Side-chain substitutions in a minibinder against an NAD(P)H-binding protein

The binder covers a largely nonpolar surface of its target, an NAD(P)H-binding protein from Actinomycetes. This surface consists of a β-strand, the N-terminal loop leading into it, and the neighboring helices. All structures and binding outcomes described here come from computation, not experiment.

Target sequence: MDALAGRSIPVALMSSINVTRGSGAYANLMNWKRRGERILRASGAPLTIIRPGWFGSNEPRAILQQGDVQEYGSVAIEHVAQALIAGLEHPGYTVELFSGPGAPVADWGSAFGALRMDVPRALDGFADPATLPEASEPEPVRTALTRARALDRRDRRPST

Starting binder, 81 residues: SFDDDKIYVAYIDKDANLVVIDADTGKTSKKPIDELKDELSDSRVLVYSKPDSTAYLPLFNGRLLAFRLKSGGEIEYEILH

Co-folded model of the target and the binder:
């Protein structure tokens, strides 16, 4: 019980590209990753979400995008680790990550600063396309969203 | 303090343990999560810096794993439904 007493700490979550897409061979896995993103955003945690492409690149530059626009691409695992660590210091972002040519990212703060921040506690990332509405999520997910929001409100409520 | 800035990595392994790793030292703490036995694992990984605070890891079926790493290496957790 005490372990749950309303402490939101900065976190970075590894998710995946394509979580906004509702079709394809991996749709079920992508749906559950999207649901986890939604629940964690709803909890009010200071949060950055990194959505890597497919592992296996050896290209030198981390490429940051938003909106789940690029359906295919690869990323160096070292870039994923770097982005997750930097994301702790830059909460409020949802970012797709690939690797490509060019000079390595020298300043992750500037790289995040060039992006758009999520609206706090929003259902989805700022730049995400329209996806499955909340009402169409399975009942366990809708219940979890309600609970996450209730816990967040409890933690923000003044003592009287 | 200096310890509040340490980087930790958390994930659920294939044996349904919550694994928490100190990214600087590699020191690893494991806690069996009996409620997740026989569930599919996935590659969601959480990174965070305040080990004495509660962290939240998303699970399948709309749940959150709330957990805390104590200074002695003990992990406490609760699954939020």
């Amino acid at each position: 019980m005490d372990a749950l007493a309303g402490r939101s700490i900065p976190v970075a979550l590894m998710s995946s590209i394509n979580v906004t897409r509702g079709s394809g061979a991996y749709a079920n896995l992508m749906n559950w990753k999207r649901r986890g993103e939604r629940i964690l955003r709803a909890s009010g945690a200071p949060l950055t979400i990194i959505r890597p492409g497919w592992f296996g690149s050896n290209e030198p530059r981390a490429i940051l995008q938003q909106g789940d626009v690029q359906e295919y691409g690869s990323v160096a695992i070292e870039h994923v680790a770097q982005a997750l660590i930097a994301g702790l210091e830059h909460p409020g972002y949802t970012v797709e990550l690939f690797s490509g040519p060019g000079a390595p990212v020298a300043d992750w703060g500037s790289a995040f600063g060039a992006l758009r921040m999520d609206v706090p506690r929003a259902l989805d990332g700022f730049a995400d396309p329209a996806t499955l509405p909340e009402a169409s999520e399975p009942e366990p997910v809708r219940t979890a969203l309600t609970r996450a929001r209730a816990l967040d409100r409890r933690d923000r409520r003044p003592s009287t | 303090s200096f310890d509040d800035d340490k980087i930790y990595v958390a994930y659920i392994d294939k044996d349904a343990n919550l694994v928490v790793i100190d990214a600087d030292t590699g020191k690893t703490s494991k806690k069996p999560i009996d409620e997740l036995k026989d569930e599919l694992s996935d590659s969601r990984v959480l990174v965070y810096s305040k080990p004495d605070s509660t962290a939240y890891l998303p699970l399948f079926n709309g749940r959150l794993l709330a957990f805390r790493l104590k200074s002695g290496g003990e992990i406490e957790y609760e699954i939020l439904h």

In the starting model, the binder's fourth strand pairs with the target's strand: binder V45 and V47 form backbone hydrogen bonds with target M14 and A12. Binder P58, F60 and L64 lie against the helix carrying target W32, G36, I39 and L40. Each variant is made from, and compared with, the best design so far, called the current lead.

Variant 1. L46A shortens a side chain in the binder's pairing strand that rests on target V11. For binding to the target, the substitution is predicted to be harmful, and it is dropped. The binder shifts, so that A46 makes a backbone hydrogen bond with target A12 and touches target L88, while binder K50 leaves target I9. The leucine's bulk probably helps set how the two strands meet.

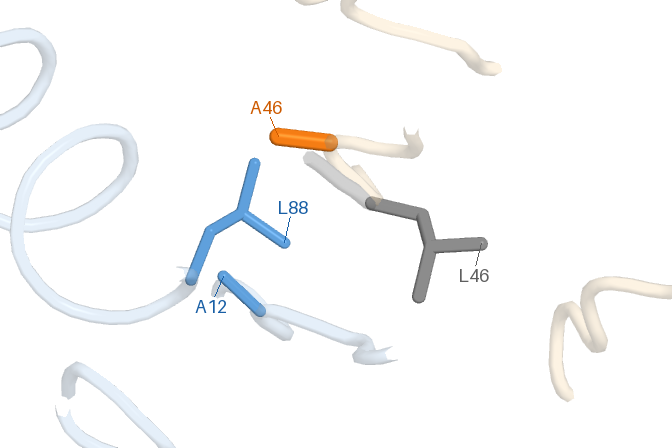
L46A near target A12 and L88, with the old binder laid onto the new pose; in all close-ups the old side chain is gray, the new one orange and target residues blue. Throughout, dashed lines are the polar contacts of just the one model drawn; some don't hold up in repeat predictions, and the text doesn't count them.

Variant 2. L64W enlarges a residue in the binder's sixth strand that lies against target I39. As modeled, it appears to impair binding severely and is not kept. No reliable bound arrangement emerges, which suggests that the space beside this helix accommodates leucine but not a broad, rigid indole ring.

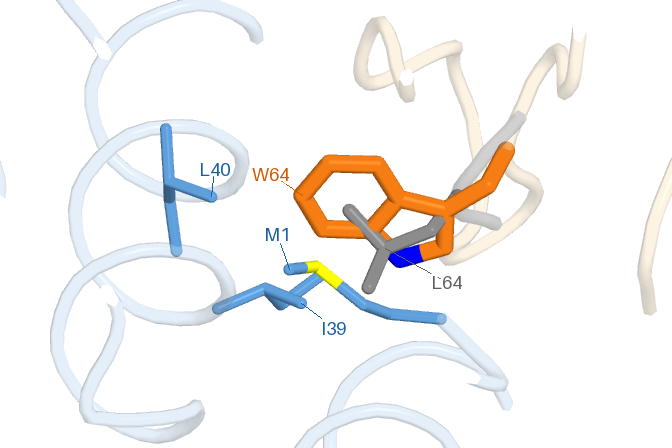
L64W with target M1, I39 and L40.

Variant 3. V47Y replaces a valine that both pairs with the backbone of target A12 and contacts target L84 and L88. The prediction flags a large affinity loss, so valine stays. The variant cannot be placed on the target with confidence. A tyrosine wedged against the two leucines would plausibly push the paired backbones apart.

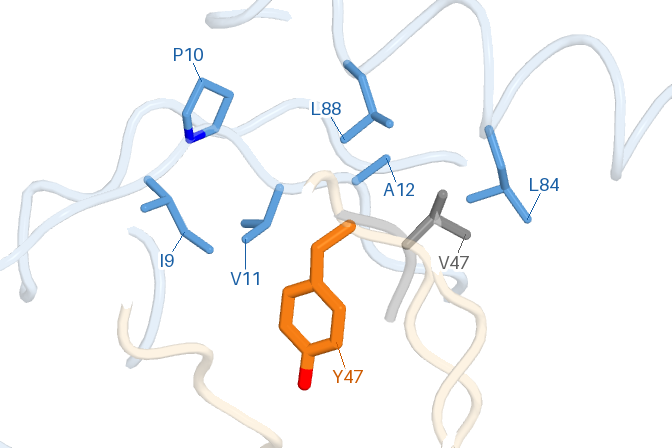
V47Y, with the variant laid onto the earlier design's pose, beside target I9, P10, V11, A12, L84 and L88.

Variant 4. K50L and E78R are made together. Binder K50, in a loop, lies on target I9, and binder E78, in the seventh strand, grazes target M1. For binding, the pair is predicted to be detrimental and is discarded. L50 still contacts target I9, while R78 finds no lasting partner. Both substitutions change the binder's charge, but neither the responsible one nor the cause can be identified from these contacts.

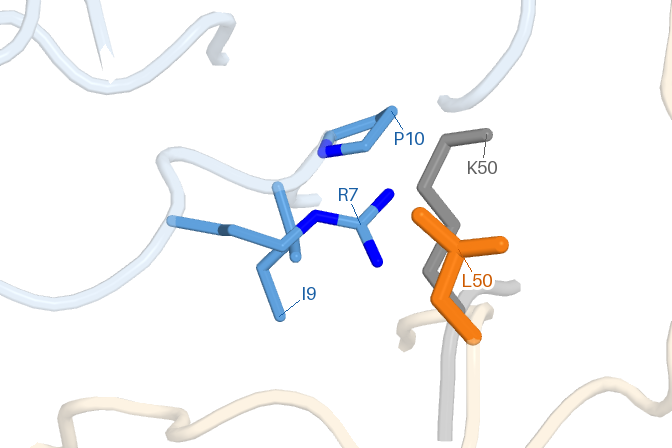
K50L with target R7, I9 and P10.

Variant 5. G62A adds a methyl group to a binder loop that only brushes target W32, I39, P140, V141 and A144. In the model it appears to enhance binding, and the variant becomes the current lead. A62 settles against target P140 and V141. Elsewhere, binder R44 gains a hydrogen bond to the backbone of target W32, binder L46 reaches target L13, and binder Y48 reaches target V11. The methyl probably fills a small nonpolar hollow, and it may also stiffen the loop.

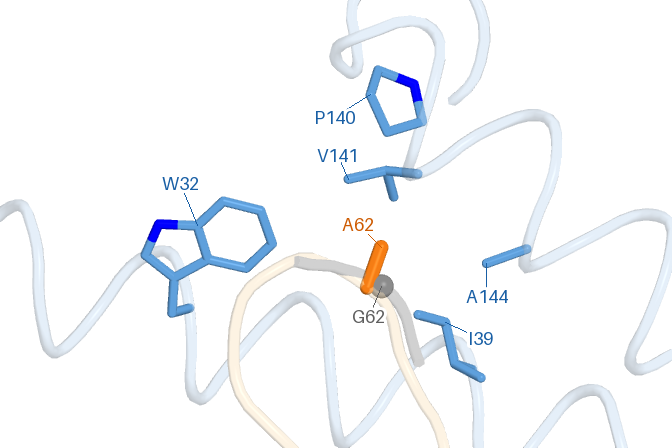
G62A with target W32, I39, P140, V141 and A144.

Variant 6. A62E puts a longer, acidic side chain in place of the alanine touching target P140 and V141. The calculation signals a steep loss of affinity, and alanine is retained. No dependable complex is obtained. Among these nonpolar residues, a carboxylate would likely lose its water without finding a compensating partner, and it may also be too large.

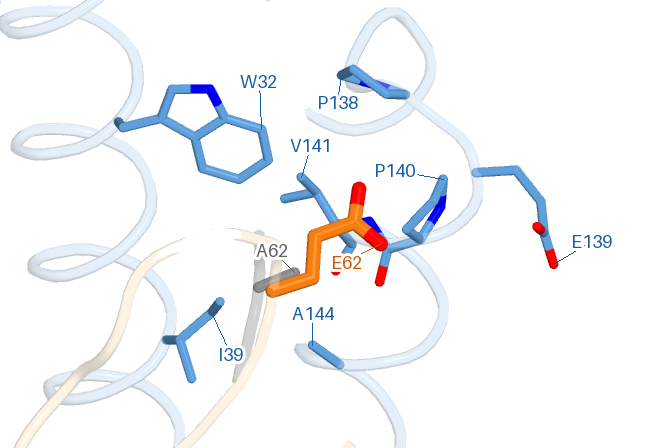
A62E, with the variant laid onto the earlier design's pose, beside target W32, I39, P138, E139, P140, V141 and A144.

Variant 7. L46W introduces the largest aromatic side chain where the binder's leucine now contacts both target V11 and L13. For binding, the substitution is predicted to be very harmful, and the current lead stands. The model yields no trustworthy placement of the binder. Since alanine also fares poorly here, the site seems to require a particular volume.

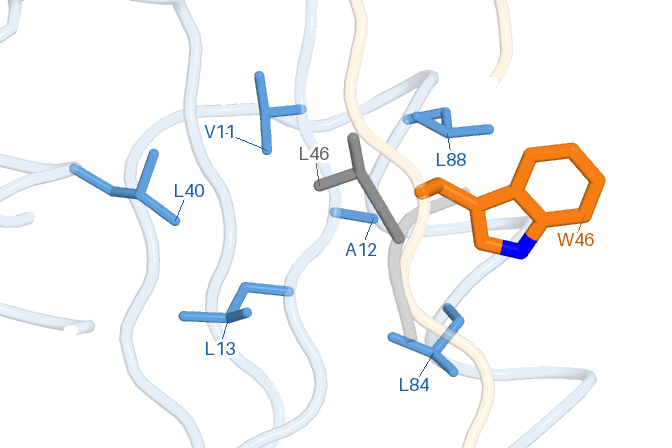
L46W with target V11, A12, L13, L40, L84 and L88.

Variant 8. L46K exchanges the same leucine, on target V11 and L13, for a flexible, positively charged residue. The modeled change appears to weaken binding greatly and is rejected. K46 keeps only the contact with target V11, and binder Y48 loses its own contact there. Binder R44 picks up target L13 and K33, evidently without compensating. Lysine probably lacks the branched shape this patch favors and brings a charge into nonpolar surroundings.

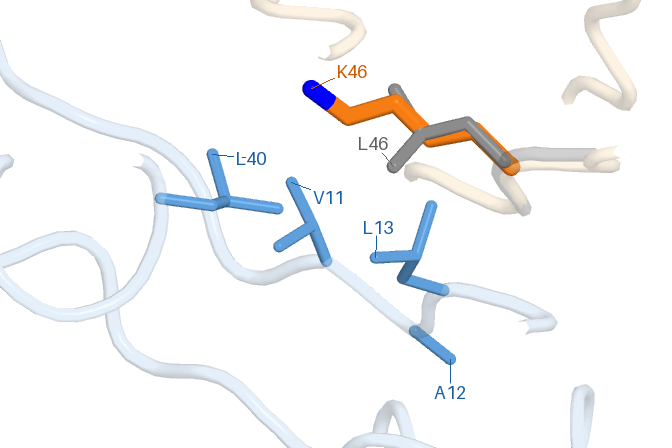
L46K with target V11, A12, L13 and L40.

Variant 9. V45I adds one carbon to a binder residue that contacts target M14 through both its side chain and a backbone hydrogen bond. The prediction indicates little change in affinity, so the current lead keeps valine. I45 makes the same interactions. Both residues are β-branched and suit a strand, and the extra carbon apparently finds nothing further to grip.

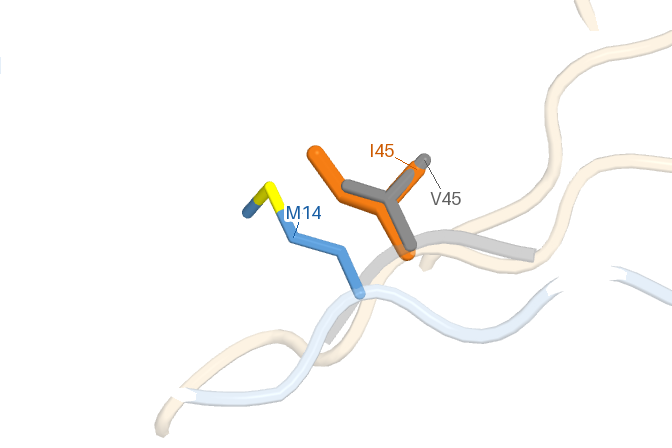
V45I with target M14.

Variant 10. S53V and P58H are combined. Binder S53 is a loop residue on target I9, and binder P58, in the fifth strand, nestles against target L13, G36 and L40. Together they are predicted to be highly damaging to binding, and neither is kept. The bound position becomes uncertain. Because a glycine lets a partner approach a helix closely, histidine may be too bulky opposite target G36, but its effect cannot be separated from that of S53V.

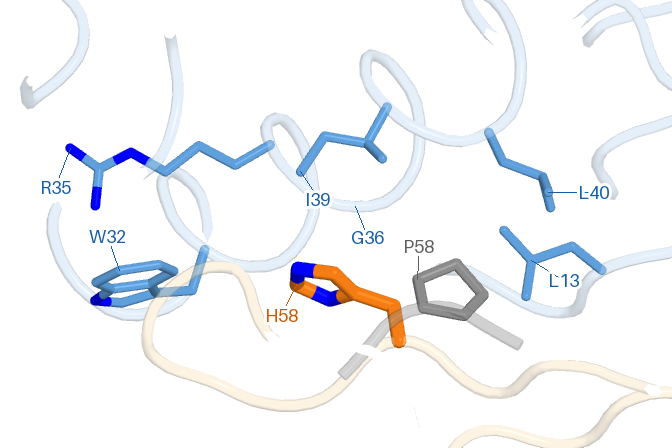
P58H with target L13, W32, R35, G36, I39 and L40.

Variant 11. R44V replaces the binder loop arginine that hydrogen bonds to the backbone of target W32. As modeled, it appears to impair binding, and arginine stays. V44 contacts target M14 and pairs with its backbone, binder D42 forms a salt bridge with target K33, and binder R68 meets target L4. Binder Y48, however, loses target V11. This mixture of gains and losses offers no clear explanation.

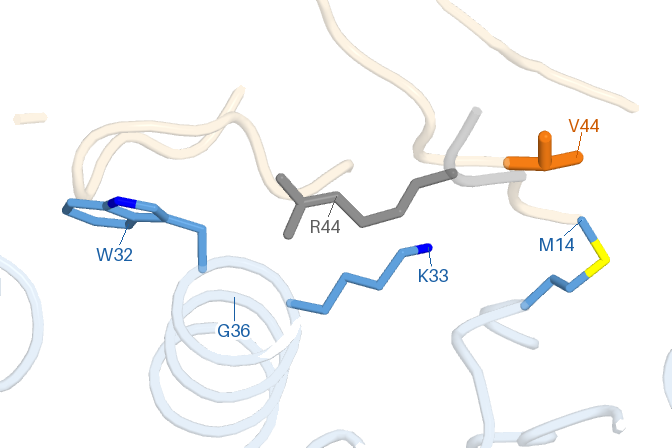
R44V with target M14, W32, K33 and G36.

Variant 12. Y48F and T54V each make a side chain less polar. Binder Y48, in the pairing strand, contacts target I9 and V11, while binder T54, in a loop, skims target L4, G6, R7 and I9. The prediction points to an affinity gain, and both substitutions enter the current lead. F48 retains target I9, V54 rests on target L4, and binder A55 and Y56 gain target I9 and S8. Binder I7 leaves target L88, and binder R44 gives up its bond to target W32. Losing the hydroxyls may let the binder lie closer to the target's N-terminal loop, although neither substitution can be credited alone.

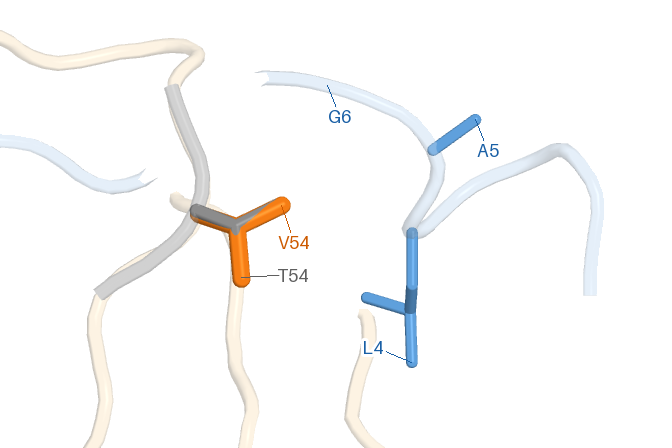
T54V with target L4, A5 and G6.

Variant 13. Y77H places a smaller, more polar ring in the binder's seventh strand, where tyrosine only grazes target L4. For binding, the substitution is predicted to be inconsequential, and it is not adopted. H77 makes the same glancing contact, as expected of a position at the margin of the interface.

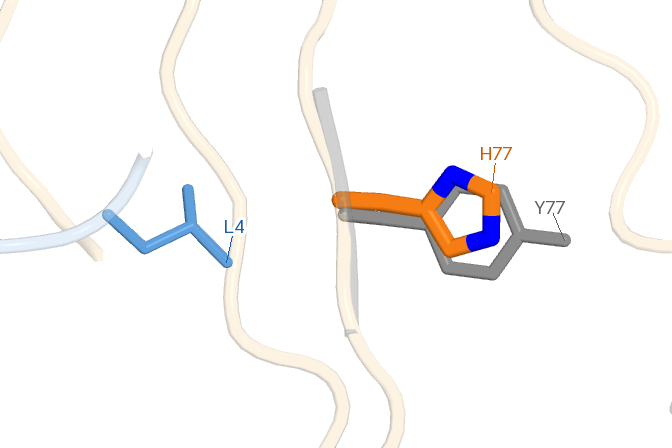
Y77H with target L4.

Variant 14. A62V adds two methyl groups to the binder alanine on target P140 and V141. In the model it appears to reduce binding, so alanine remains. V62 keeps both contacts and adds target W32, I39 and A144. More contact is not necessarily a better fit: valine may crowd the hollow or strain the loop. Taken with glycine and glutamate, this suggests room for about one methyl group.

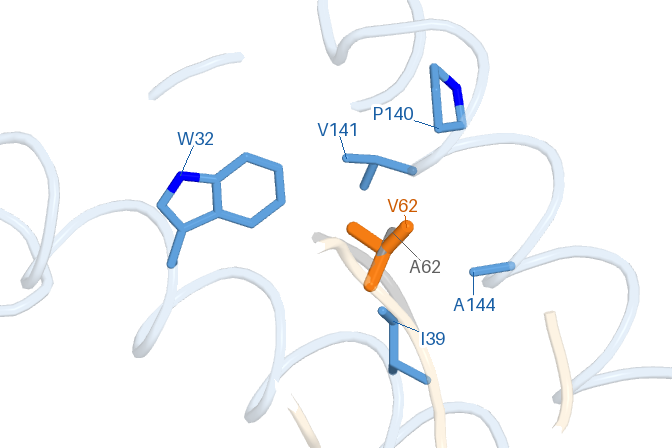
A62V with target W32, I39, P140, V141 and A144.

Variant 15. F48G removes the binder ring lying on target I9, and A66L enlarges a sixth-strand residue that brushes target L4. The calculation flags a major affinity loss, and the pair is dropped. G48 merely skims target P10 and L88, and L66 only skims target L4 and L151. Binder Y56 gains target L40, but binder S43 loses its hydrogen bond to target K33 and binder L80 leaves target R147. Glycine plausibly leaves a gap and loosens the pairing strand, though A66L may contribute.

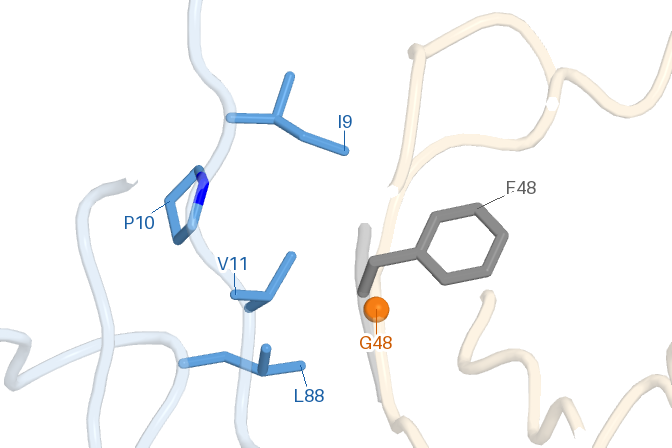
F48G with target I9, P10, V11 and L88.

Variant 16. L46F is paired with E76R. Binder L46 contacts target V11 and L13, and binder E76, in the seventh strand, lightly touches target A3 and L4. For binding, the combination is predicted to be strongly unfavorable and is set aside. F46 retains both neighbors, R76 has no persistent contact, and binder I7 regains target L88. These contacts do not account for the loss. A poorly fitting ring would agree with the other results at position 46, but the charge reversal could also be responsible.

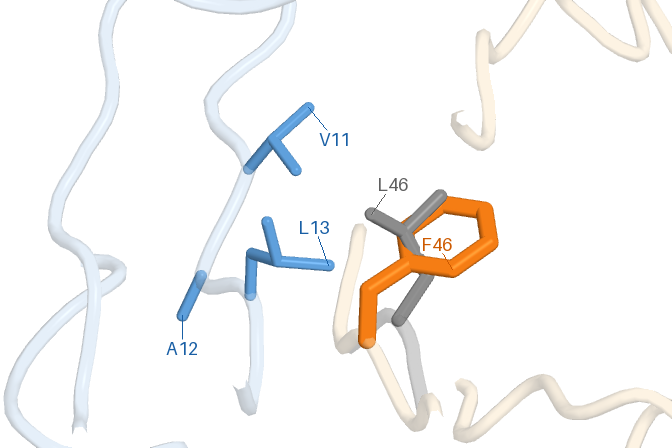
L46F with target V11, A12 and L13.

Variant 17. S49R lengthens a binder loop residue, just beyond the pairing strand, that scarcely reaches target L88. The modeled substitution appears to strengthen binding, and the variant becomes the current lead. R49 lies along target L88 and forms a salt bridge with target E89. Binder I7 gains target I85, while binder K50 leaves target I9 and binder R68 loses a hydrogen bond to the backbone of target A5. Arginine probably suits this site because its hydrocarbon stem covers the leucine while its charged tip meets the glutamate.

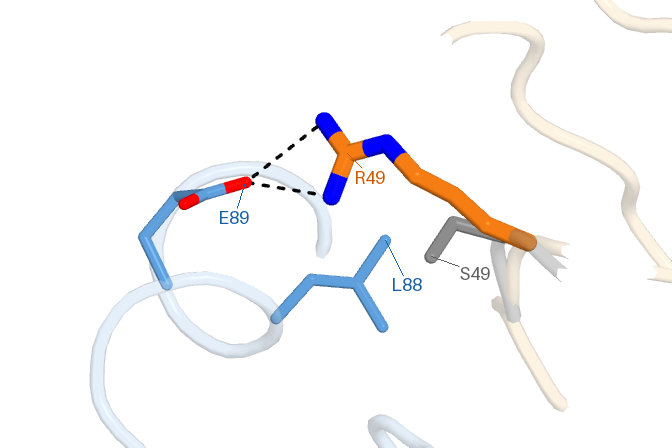
S49R with target L88 and E89.

Variant 18. L57K introduces a charge into the binder's fifth strand, at a leucine that only just touches target L13. The prediction signals a large affinity loss, and leucine is kept. K57 makes no stable target contact, the binder shifts, and binder S43 loses its hydrogen bond to target K33. So light an original contact hardly explains this; the leucine may instead support the binder's own fold.

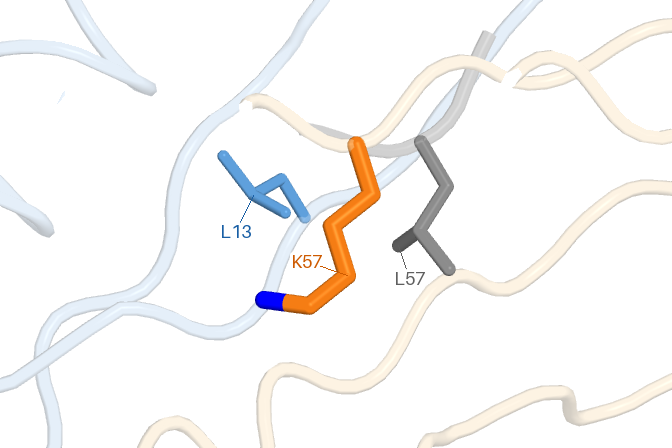
L57K with target L13.

The best design overall is variant 17, which carries Y48F, S49R, T54V and G62A. Its interface is modeled with confidence, and it is predicted to bind far better than the starting design.

Final binder: SFDDDKIYVAYIDKDANLVVIDADTGKTSKKPIDELKDELSDSRVLVFRKPDSVAYLPLFNARLLAFRLKSGGEIEYEILH

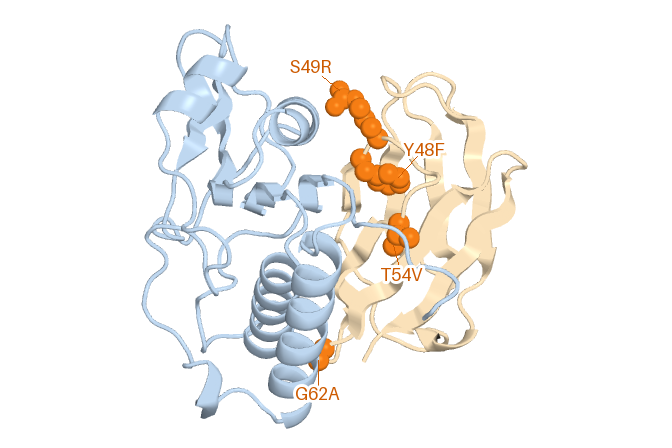
The whole final complex, with the target pale blue, the binder pale orange and side chains that differ from the start shown as orange spheres.

For this target, the predictions favor a paired strand with closely fitted nonpolar side chains. Binder positions 45 and 47 hydrogen bond to the backbone of target M14 and A12. Valine or isoleucine serves at 45, valine suits 47, and leucine is preferred at 46, over target V11 and L13. Against the target's helices, the favored binder has P58 on G36 and L40, F60 on L29 and W32, L64 on I39, and a small alanine at 62 on P140 and V141.

Toward the edges, the predictions favor binder F48 and V54, tested only as a pair, along the target's N-terminal loop, and an arginine at 49 that reaches target L88 and E89. They also favor keeping binder R44 and L57, for less evident reasons. They disfavor large aromatic rings at binder positions 46, 47 and 64, lysine at 46 or 57, alanine at 46, and valine or glutamate at 62.